Side-chain changes in a minibinder against the U11/U12 snRNP 25 kDa protein

A phenylalanine near the amino terminus, its ring set among the smaller side chains of a helix, was the most distinctive residue of the site. It belonged to the target, the human U11/U12 small nuclear ribonucleoprotein 25 kDa protein, a component of the minor spliceosome.

Target sequence: MDVFQEGLAMVVQDPLLCDLPIQVTLEEVNSQIALEYGQAMTVRVCKMDGEVMPVVVVQSATVLDLKKAIQRYVQLKQEREGGIQHISWSYVWRTYHLTSAGEKLTEDRKKLRDYGIRNRDEVSFIKKLRQK

The starting design was a helical minibinder of 93 residues: SEEALAELRAEEERNMRRARRVFQEYIEAVREHARERIAEIRRRAAEGSDMSEEEAAAEIARVQAFSRRKTSRYQYLLGKLRGILSIYYKNQQ

Backbone model:
């Protein structure tokens, strides 16, 4: 048992710092700062199982940037929970579209805000139609 | 034994340094971002294109207030973590 990690976990659960996750990283601190300064936004990514992932991206983020941020979020969560789930992201992005308000986010280079996606908006997965 | 006590004290010292290092890194990130943001605000105000002197001063004040709040929160958490570690090592004696 690592007493330091136990103590850190107890401290970050303190109600006075309600926004810090367990095992806080420097990246998460930087994201929190960017959110406060209005340089970033939170996208609520809804997984197929109903879990909602609060993914942070810059205001000017593209669909590709969001996909990368989802991958980083999932990787970090797996590391913290000790789970080993081998995810083929190439399979995921071949199989699913991201969708928001009924619109598929098909253009990787297009900005999220050009799809009308703003802070705290929802994005979910929809299975691609089998074709050709 | 004397050897066991020396090892506990060494472990405590290591974990206290580790705690300081973690939270100092967070505090420095907050301060660095504040400096960068303030520099950006001053450049926009100096260009005179989309921000008045009054708007720039107000935004700088918000950045500084946020920086102080976050720094104070991390210093508070560091103090709590050191307290938890101190109690733990006292109980191991």
């Amino acid at each position: 048992m690592d007493v330091f990690q136990e103590g850190l976990a107890m401290v970050v659960q303190d109600p006075l710092l309600c926004d810090l996750p367990i095992q806080v990283t420097l990246e998460e601190v930087n994201s929190q700062i960017a959110l406060e300064y209005g340089q970033a936004m939170t996208v609520r990514v809804c997984k197929m199982d109903g879990e909602v992932m609060p993914v942070v991206v810059v205001q000017s983020a593209t669909v590709l940037d969001l996909k990368k941020a989802i991958q980083r979020y999932v990787q970090l969560k797996q590391e913290r929970e000790g789970g080993i789930q081998h995810i083929s992201w190439s399979y995921v992005w071949r199989t699913y579209h991201l969708t928001s308000a009924g619109e598929k986010l098909t253009e990787d280079r297009k900005k999220l805000r050009d799809y009308g996606i703003r802070n705290r908006d929802e994005v979910s997965f929809i299975k691609k139609l089998r074709q050709k | 034994s004397e050897e066991a006590l020396a090892e506990l004290r060494a472990e405590e010292e290591r974990n206290m340094r580790r705690a300081r290092r973690v939270f100092q890194e967070y505090i420095e990130a907050v301060r660095e971002h504040a400096r960068e943001r303030i520099a950006e605000i001053r450049r926009r105000a100096a260009e005179g294109s989309d921000m008045s002197e009054e708007e720039a001063a107000a935004e700088i004040a918000r950045v500084q207030a946020f920086s102080r709040r976050k720094t104070s929160r991390y210093q508070y958490l560091l103090g709590k973590l050191r307290g938890i570690l101190s109690i733990y090592y006292k109980n191991q004696q």

All structures and binding outcomes here were predicted by computer, and none was measured. Each candidate was made from the best design so far, called the reference, and compared with it.

The first candidate carried V22H, in the binder's first helix, and the change was predicted to strengthen binding. The starting design could not be placed reliably on the target, whereas the new histidine rested against target F4 and L8. Its flat ring reaches farther than a valine and probably made a better partner for these side chains. V22H was kept in the new reference.

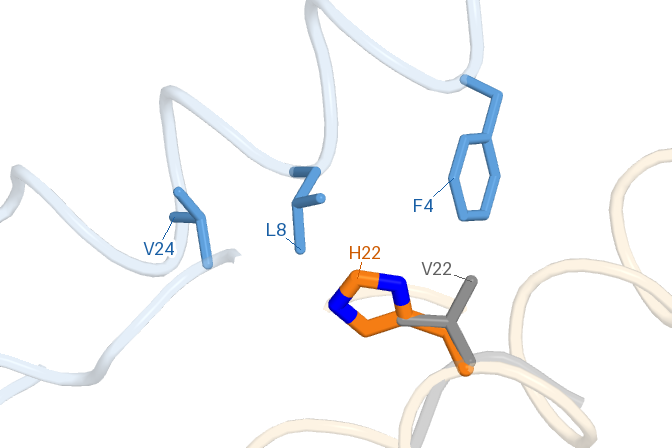
V22H beside target F4, L8 and V24, with the old side chain in gray, the new one in orange and target residues in blue. Throughout, dashed lines are the polar contacts of just the one model drawn; the text goes by what most predictions agree on, which may be fewer bonds.

Q75R, in the second helix, left predicted binding about the same. Neither glutamine nor arginine held a lasting contact with the target. Elsewhere, binder E25 met target L26 and binder R73 formed hydrogen bonds to the backbone of target L20 and P21, while binder L85 parted from target V3. These shifts brought no clear benefit, and the reference stood.

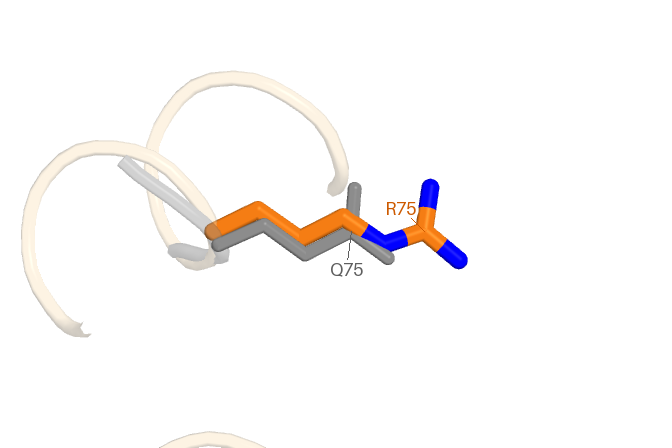
Q75R, with no target residue near enough to be drawn.

A19Y, in the first helix, was computed to be strongly unfavorable. The alanine had only grazed target F4, and with tyrosine there the complex had no dependable arrangement. A light contact need not mean spare room: the methyl group may have occupied a gap too narrow for an aromatic ring. The alanine was retained.

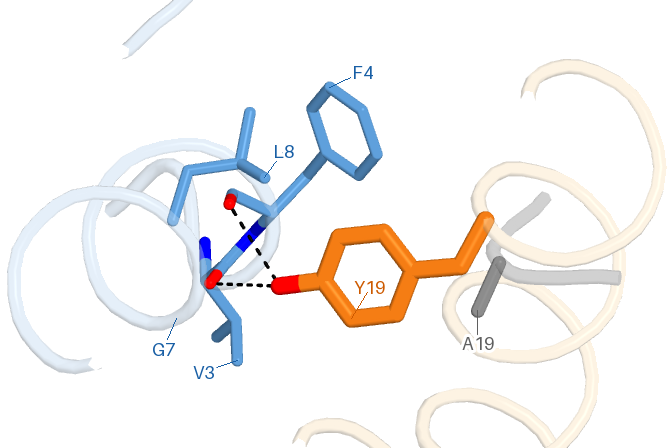
A19Y with target V3, F4, G7 and L8.

The next candidate, R18L+F66D, was predicted to weaken binding greatly and was discarded. In the first helix, R18 had formed a salt bridge with target D2 and lain against F4. In the second, F66 had covered target I33, E36 and Y37. Leucine could not preserve the charge pair, and aspartate put a negative charge where a ring had met an acidic and hydrophobic patch. Either change could explain why no reliable binding mode remained.

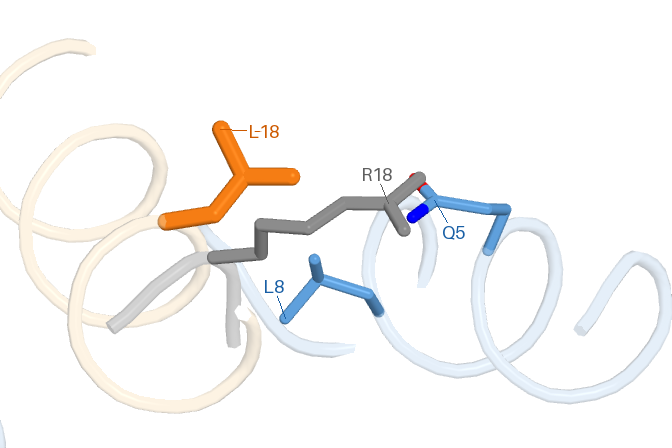
R18L with target Q5 and L8, the old binder superimposed on the new pose.

Y26F, in the first helix, was computed to be favorable. The tyrosine had hydrogen-bonded to the backbone of target Q23, V24 and T25, lying against that loop as well as L26 and V29. Phenylalanine gave up the hydrogen bonds and the Q23 contact but kept the rest of the packing. Binder L77 also lost touch with target I22, and binder L85 with target V3.

Those losses did not account for an improvement. One possibility is that the ring supplied the useful interaction, while the hydroxyl's hydrogen bonds failed to repay the cost of removing it from water. The reference now carried V22H+Y26F.

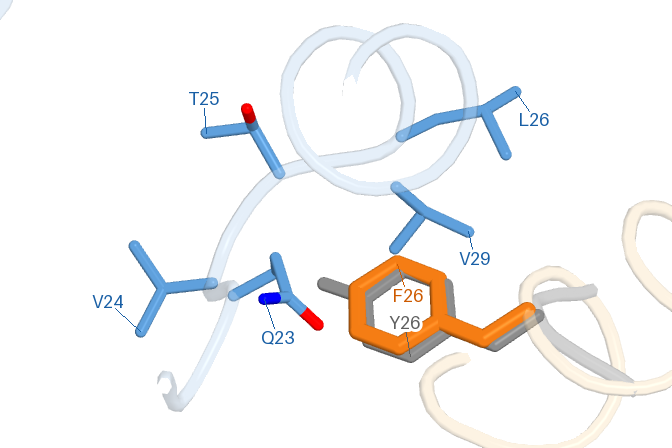
Y26F with target Q23, V24, T25, L26 and V29.

E40A+G79I made no appreciable difference to computed binding. E40, in the first helix, had brushed target Q39, a contact that alanine lacked. Position 79, in the second helix, had no consistent partner as either glycine or isoleucine. Binder R73 gained a contact with target D19, and binder L81 lost its contact with target L8. Both changed positions seemed peripheral, and neither change was adopted.

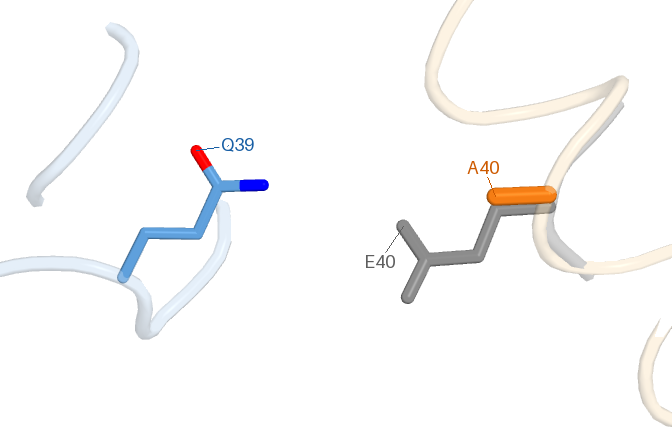
E40A with target Q39.

A large loss of binding was predicted for F66H. The phenylalanine had sat against target I33, E36 and Y37, and the histidine version could not be docked with confidence. Histidine preserves a flat ring but is smaller and more polar, so this patch appeared to need a broad hydrophobic surface. That reading also fitted the earlier candidate containing F66D. The reference kept F66.

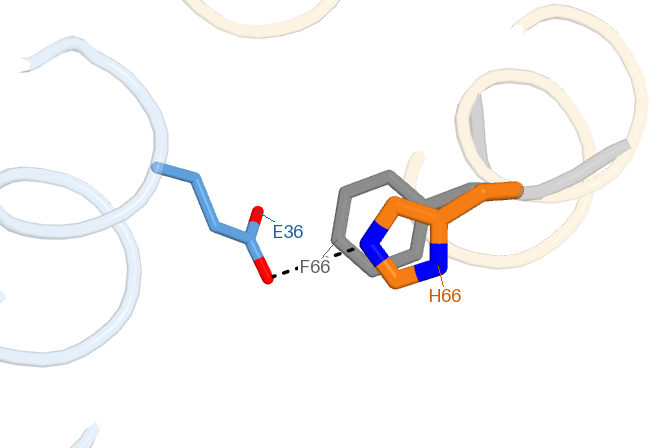
F66H with target E36, the old binder overlaid on the new pose.

H33T+R37Y, a pair of changes one turn apart on the first helix, was computed to be highly unfavorable. Binder H33 had hydrogen-bonded to target N30 while touching I33, and binder R37 had lain along target Y37. Afterward the binder's placement was uncertain. A short, branched threonine might have failed to reach the histidine's partners, although this candidate alone could not separate the changes. The pair was set aside.

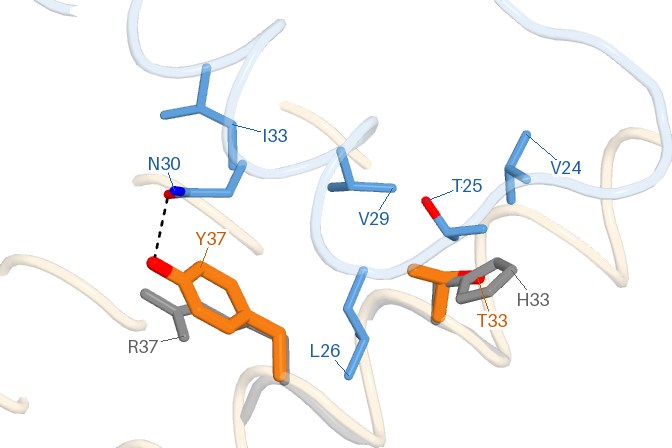
H33T+R37Y with target V24, T25, L26, V29, N30 and I33, the old binder laid over the new pose.

E11F+L81Y was predicted to weaken binding sharply and was also dropped. E11, in the first helix, had made only glancing contact with target V3, but L81, in the second, had nestled among target F4, G7, L8 and V11. A glycine leaves a shallow hollow on a helix, which may have suited leucine better than the longer, polar-tipped tyrosine. With no trustworthy complex to inspect, an effect of E11F remained possible too.

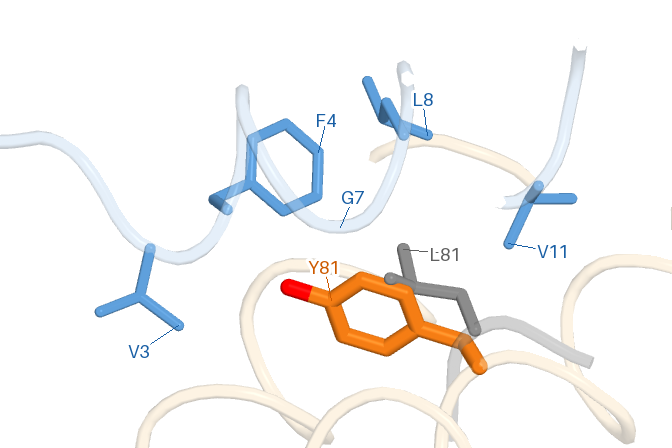
L81Y with target V3, F4, G7, L8 and V11.

R37Y on its own was computed to be roughly neutral. Like the arginine, the binder's new tyrosine leaned on target Y37, and it added a hydrogen bond to that residue's backbone. Binder R73 gained hydrogen bonds to the backbone of target L16 and L17, and binder K80 reached target V11. Despite the added contacts, the reference was not displaced. Because R37Y was tolerated, the earlier result for H33T+R37Y pointed to H33T, acting alone or in combination with it.

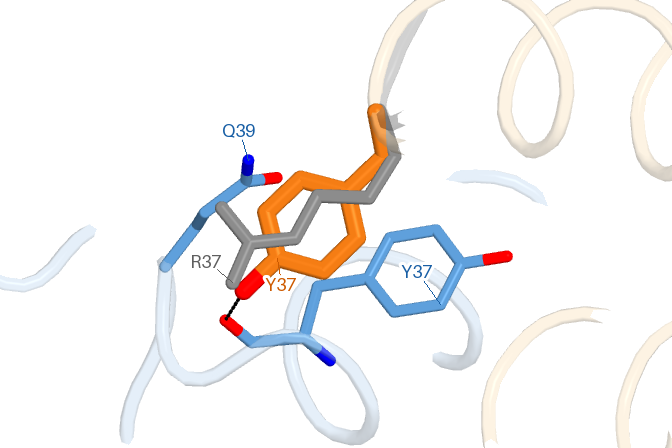
Binder change R37Y with target Y37 and Q39.

For E11Y+R62Q, predicted binding was far weaker, and the reference stayed. Binder E11 had scarcely reached target V3, and R62, in the second helix, had no regular partner, so the contacts did not explain the loss of a well-defined complex. Both candidates with an aromatic residue at binder position 11 had fared badly, but each carried another change, leaving the cause unresolved.

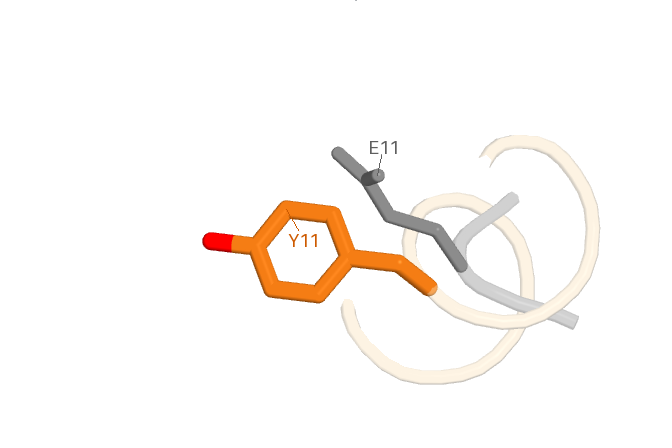
E11Y, with the old binder superimposed on the new pose and no target residue close enough to show.

F26L+A29E, both in the first helix, was computed to be very unfavorable and was not kept. Binder F26 had spread across target V24, T25, L26 and V29, while binder A29 had lightly touched target L26, N30 and I33. The candidate had no convincing position on the target. Leucine may have covered the surface less well than a ring, or glutamate may have forced a charge into a tight, largely nonpolar space.

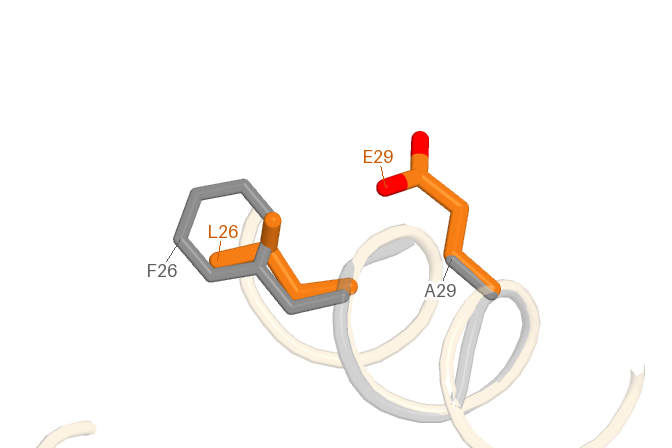
F26L+A29E, with the old binder overlaid on the new pose and no target residue within drawing distance.

R44E+Q75R was predicted to strengthen binding slightly. Neither position 44 in the first helix nor position 75 in the second engaged the target steadily, before or after, so direct contacts offered no explanation. Q75R alone had been neutral, which hinted at a role for R44E, but that comparison involved an earlier reference. Both changes were carried forward with V22H and Y26F.

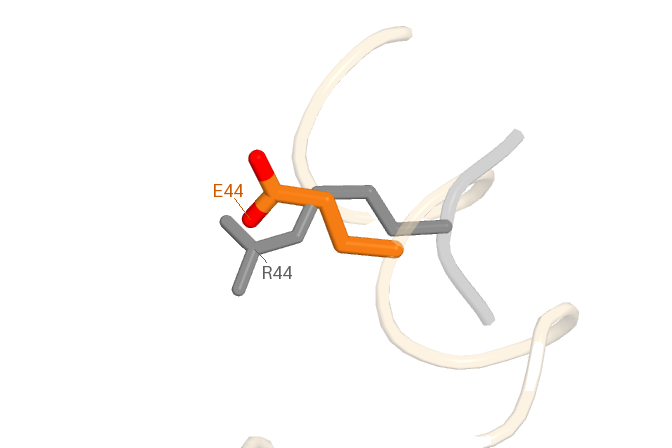
R44E, with no target residue near enough to appear.

Y89W, near the end of the second helix, was computed to be strongly unfavorable. The tyrosine had rested on target V3, and with tryptophan the predicted complex became unreliable. The larger indole may have been too bulky for this edge of the site, although no particular clash was established. Y89 remained in the reference.

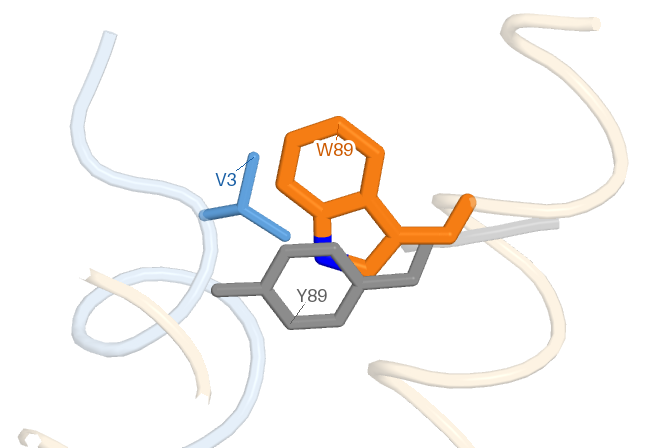
Y89W with target V3.

Predicted binding was essentially unchanged by I84L, also in the second helix. Isoleucine had contacted target M10, and leucine touched both M10 and V11. Binder E25 met target L26, and binder R69 formed a salt bridge with target D19 and lay against L20, while binder V30 lost target I33. Position 84 seemed to accept either aliphatic shape, and the change was not taken up.

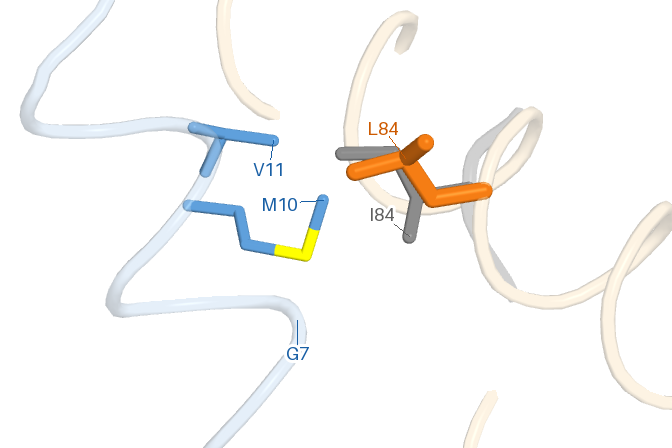
I84L with target G7, M10 and V11.

F26A+L81I was predicted to weaken binding severely and was rejected. Alanine removed the ring that had covered target V24, T25, L26 and V29. Isoleucine, which branches closer to the backbone than leucine, reshaped the side chain that had fitted among target F4, G7, L8 and V11. No secure binding mode survived. Losing the ring was the larger chemical change, but neither substitution was tested alone.

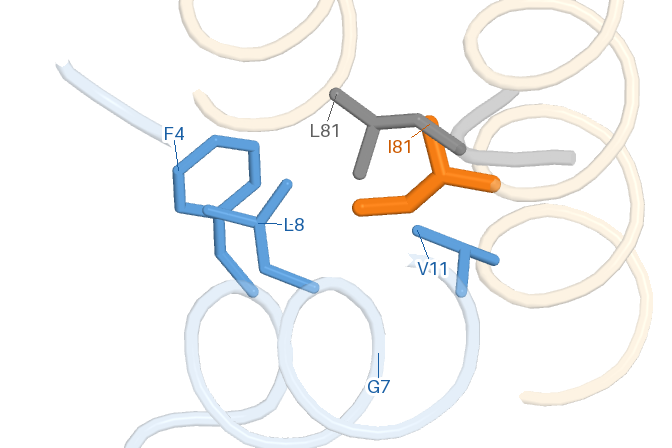
L81I with target F4, G7, L8 and V11.

The best design overall therefore carried V22H+Y26F+R44E+Q75R. Its predicted binding was far better than that of the starting design, and its interface was modelled with moderate confidence.

Final sequence: SEEALAELRAEEERNMRRARRHFQEFIEAVREHARERIAEIRREAAEGSDMSEEEAAAEIARVQAFSRRKTSRYRYLLGKLRGILSIYYKNQQ

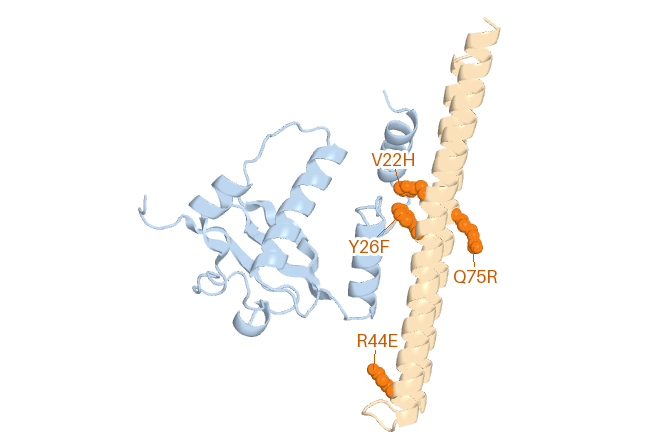
The whole final complex, with the target in pale blue, the binder in pale orange and the side chains that differ from the start as orange spheres.

Taken together, the predictions favored a binder that laid closely fitted, mostly hydrophobic side chains along the target's helices. At the amino-terminal helix, histidine was preferred to valine at binder position 22, where it met target F4 and L8 and, in the final design, hydrogen-bonded to the backbone of target V24. Binder L81 sat over target G7, binder F23 touched target L8, and binder Y88 and Y89 met target V3. Either isoleucine or leucine served at binder position 84, against target M10.

Farther along the site, the predictions favored phenylalanine over tyrosine at binder position 26, against target V24 to L26 and V29, and phenylalanine over histidine at position 66, against target I33, E36 and Y37. Binder H33 appeared worth keeping for its hydrogen bond to target N30, while position 37 accepted arginine or tyrosine. Basic residues complemented the target's aspartates, with binder R18 paired to D2, K80 to D14, and K70 and R73 to D19, although none of these pairings was tested in isolation.

The clearest things to avoid, by these predictions, were added bulk at binder positions 19 and 89 and polarity at position 66. On the weaker evidence of paired changes, they also disfavored shrinking F26 or H33, replacing R18 or L81, charging position 29, and placing an aromatic ring at position 11.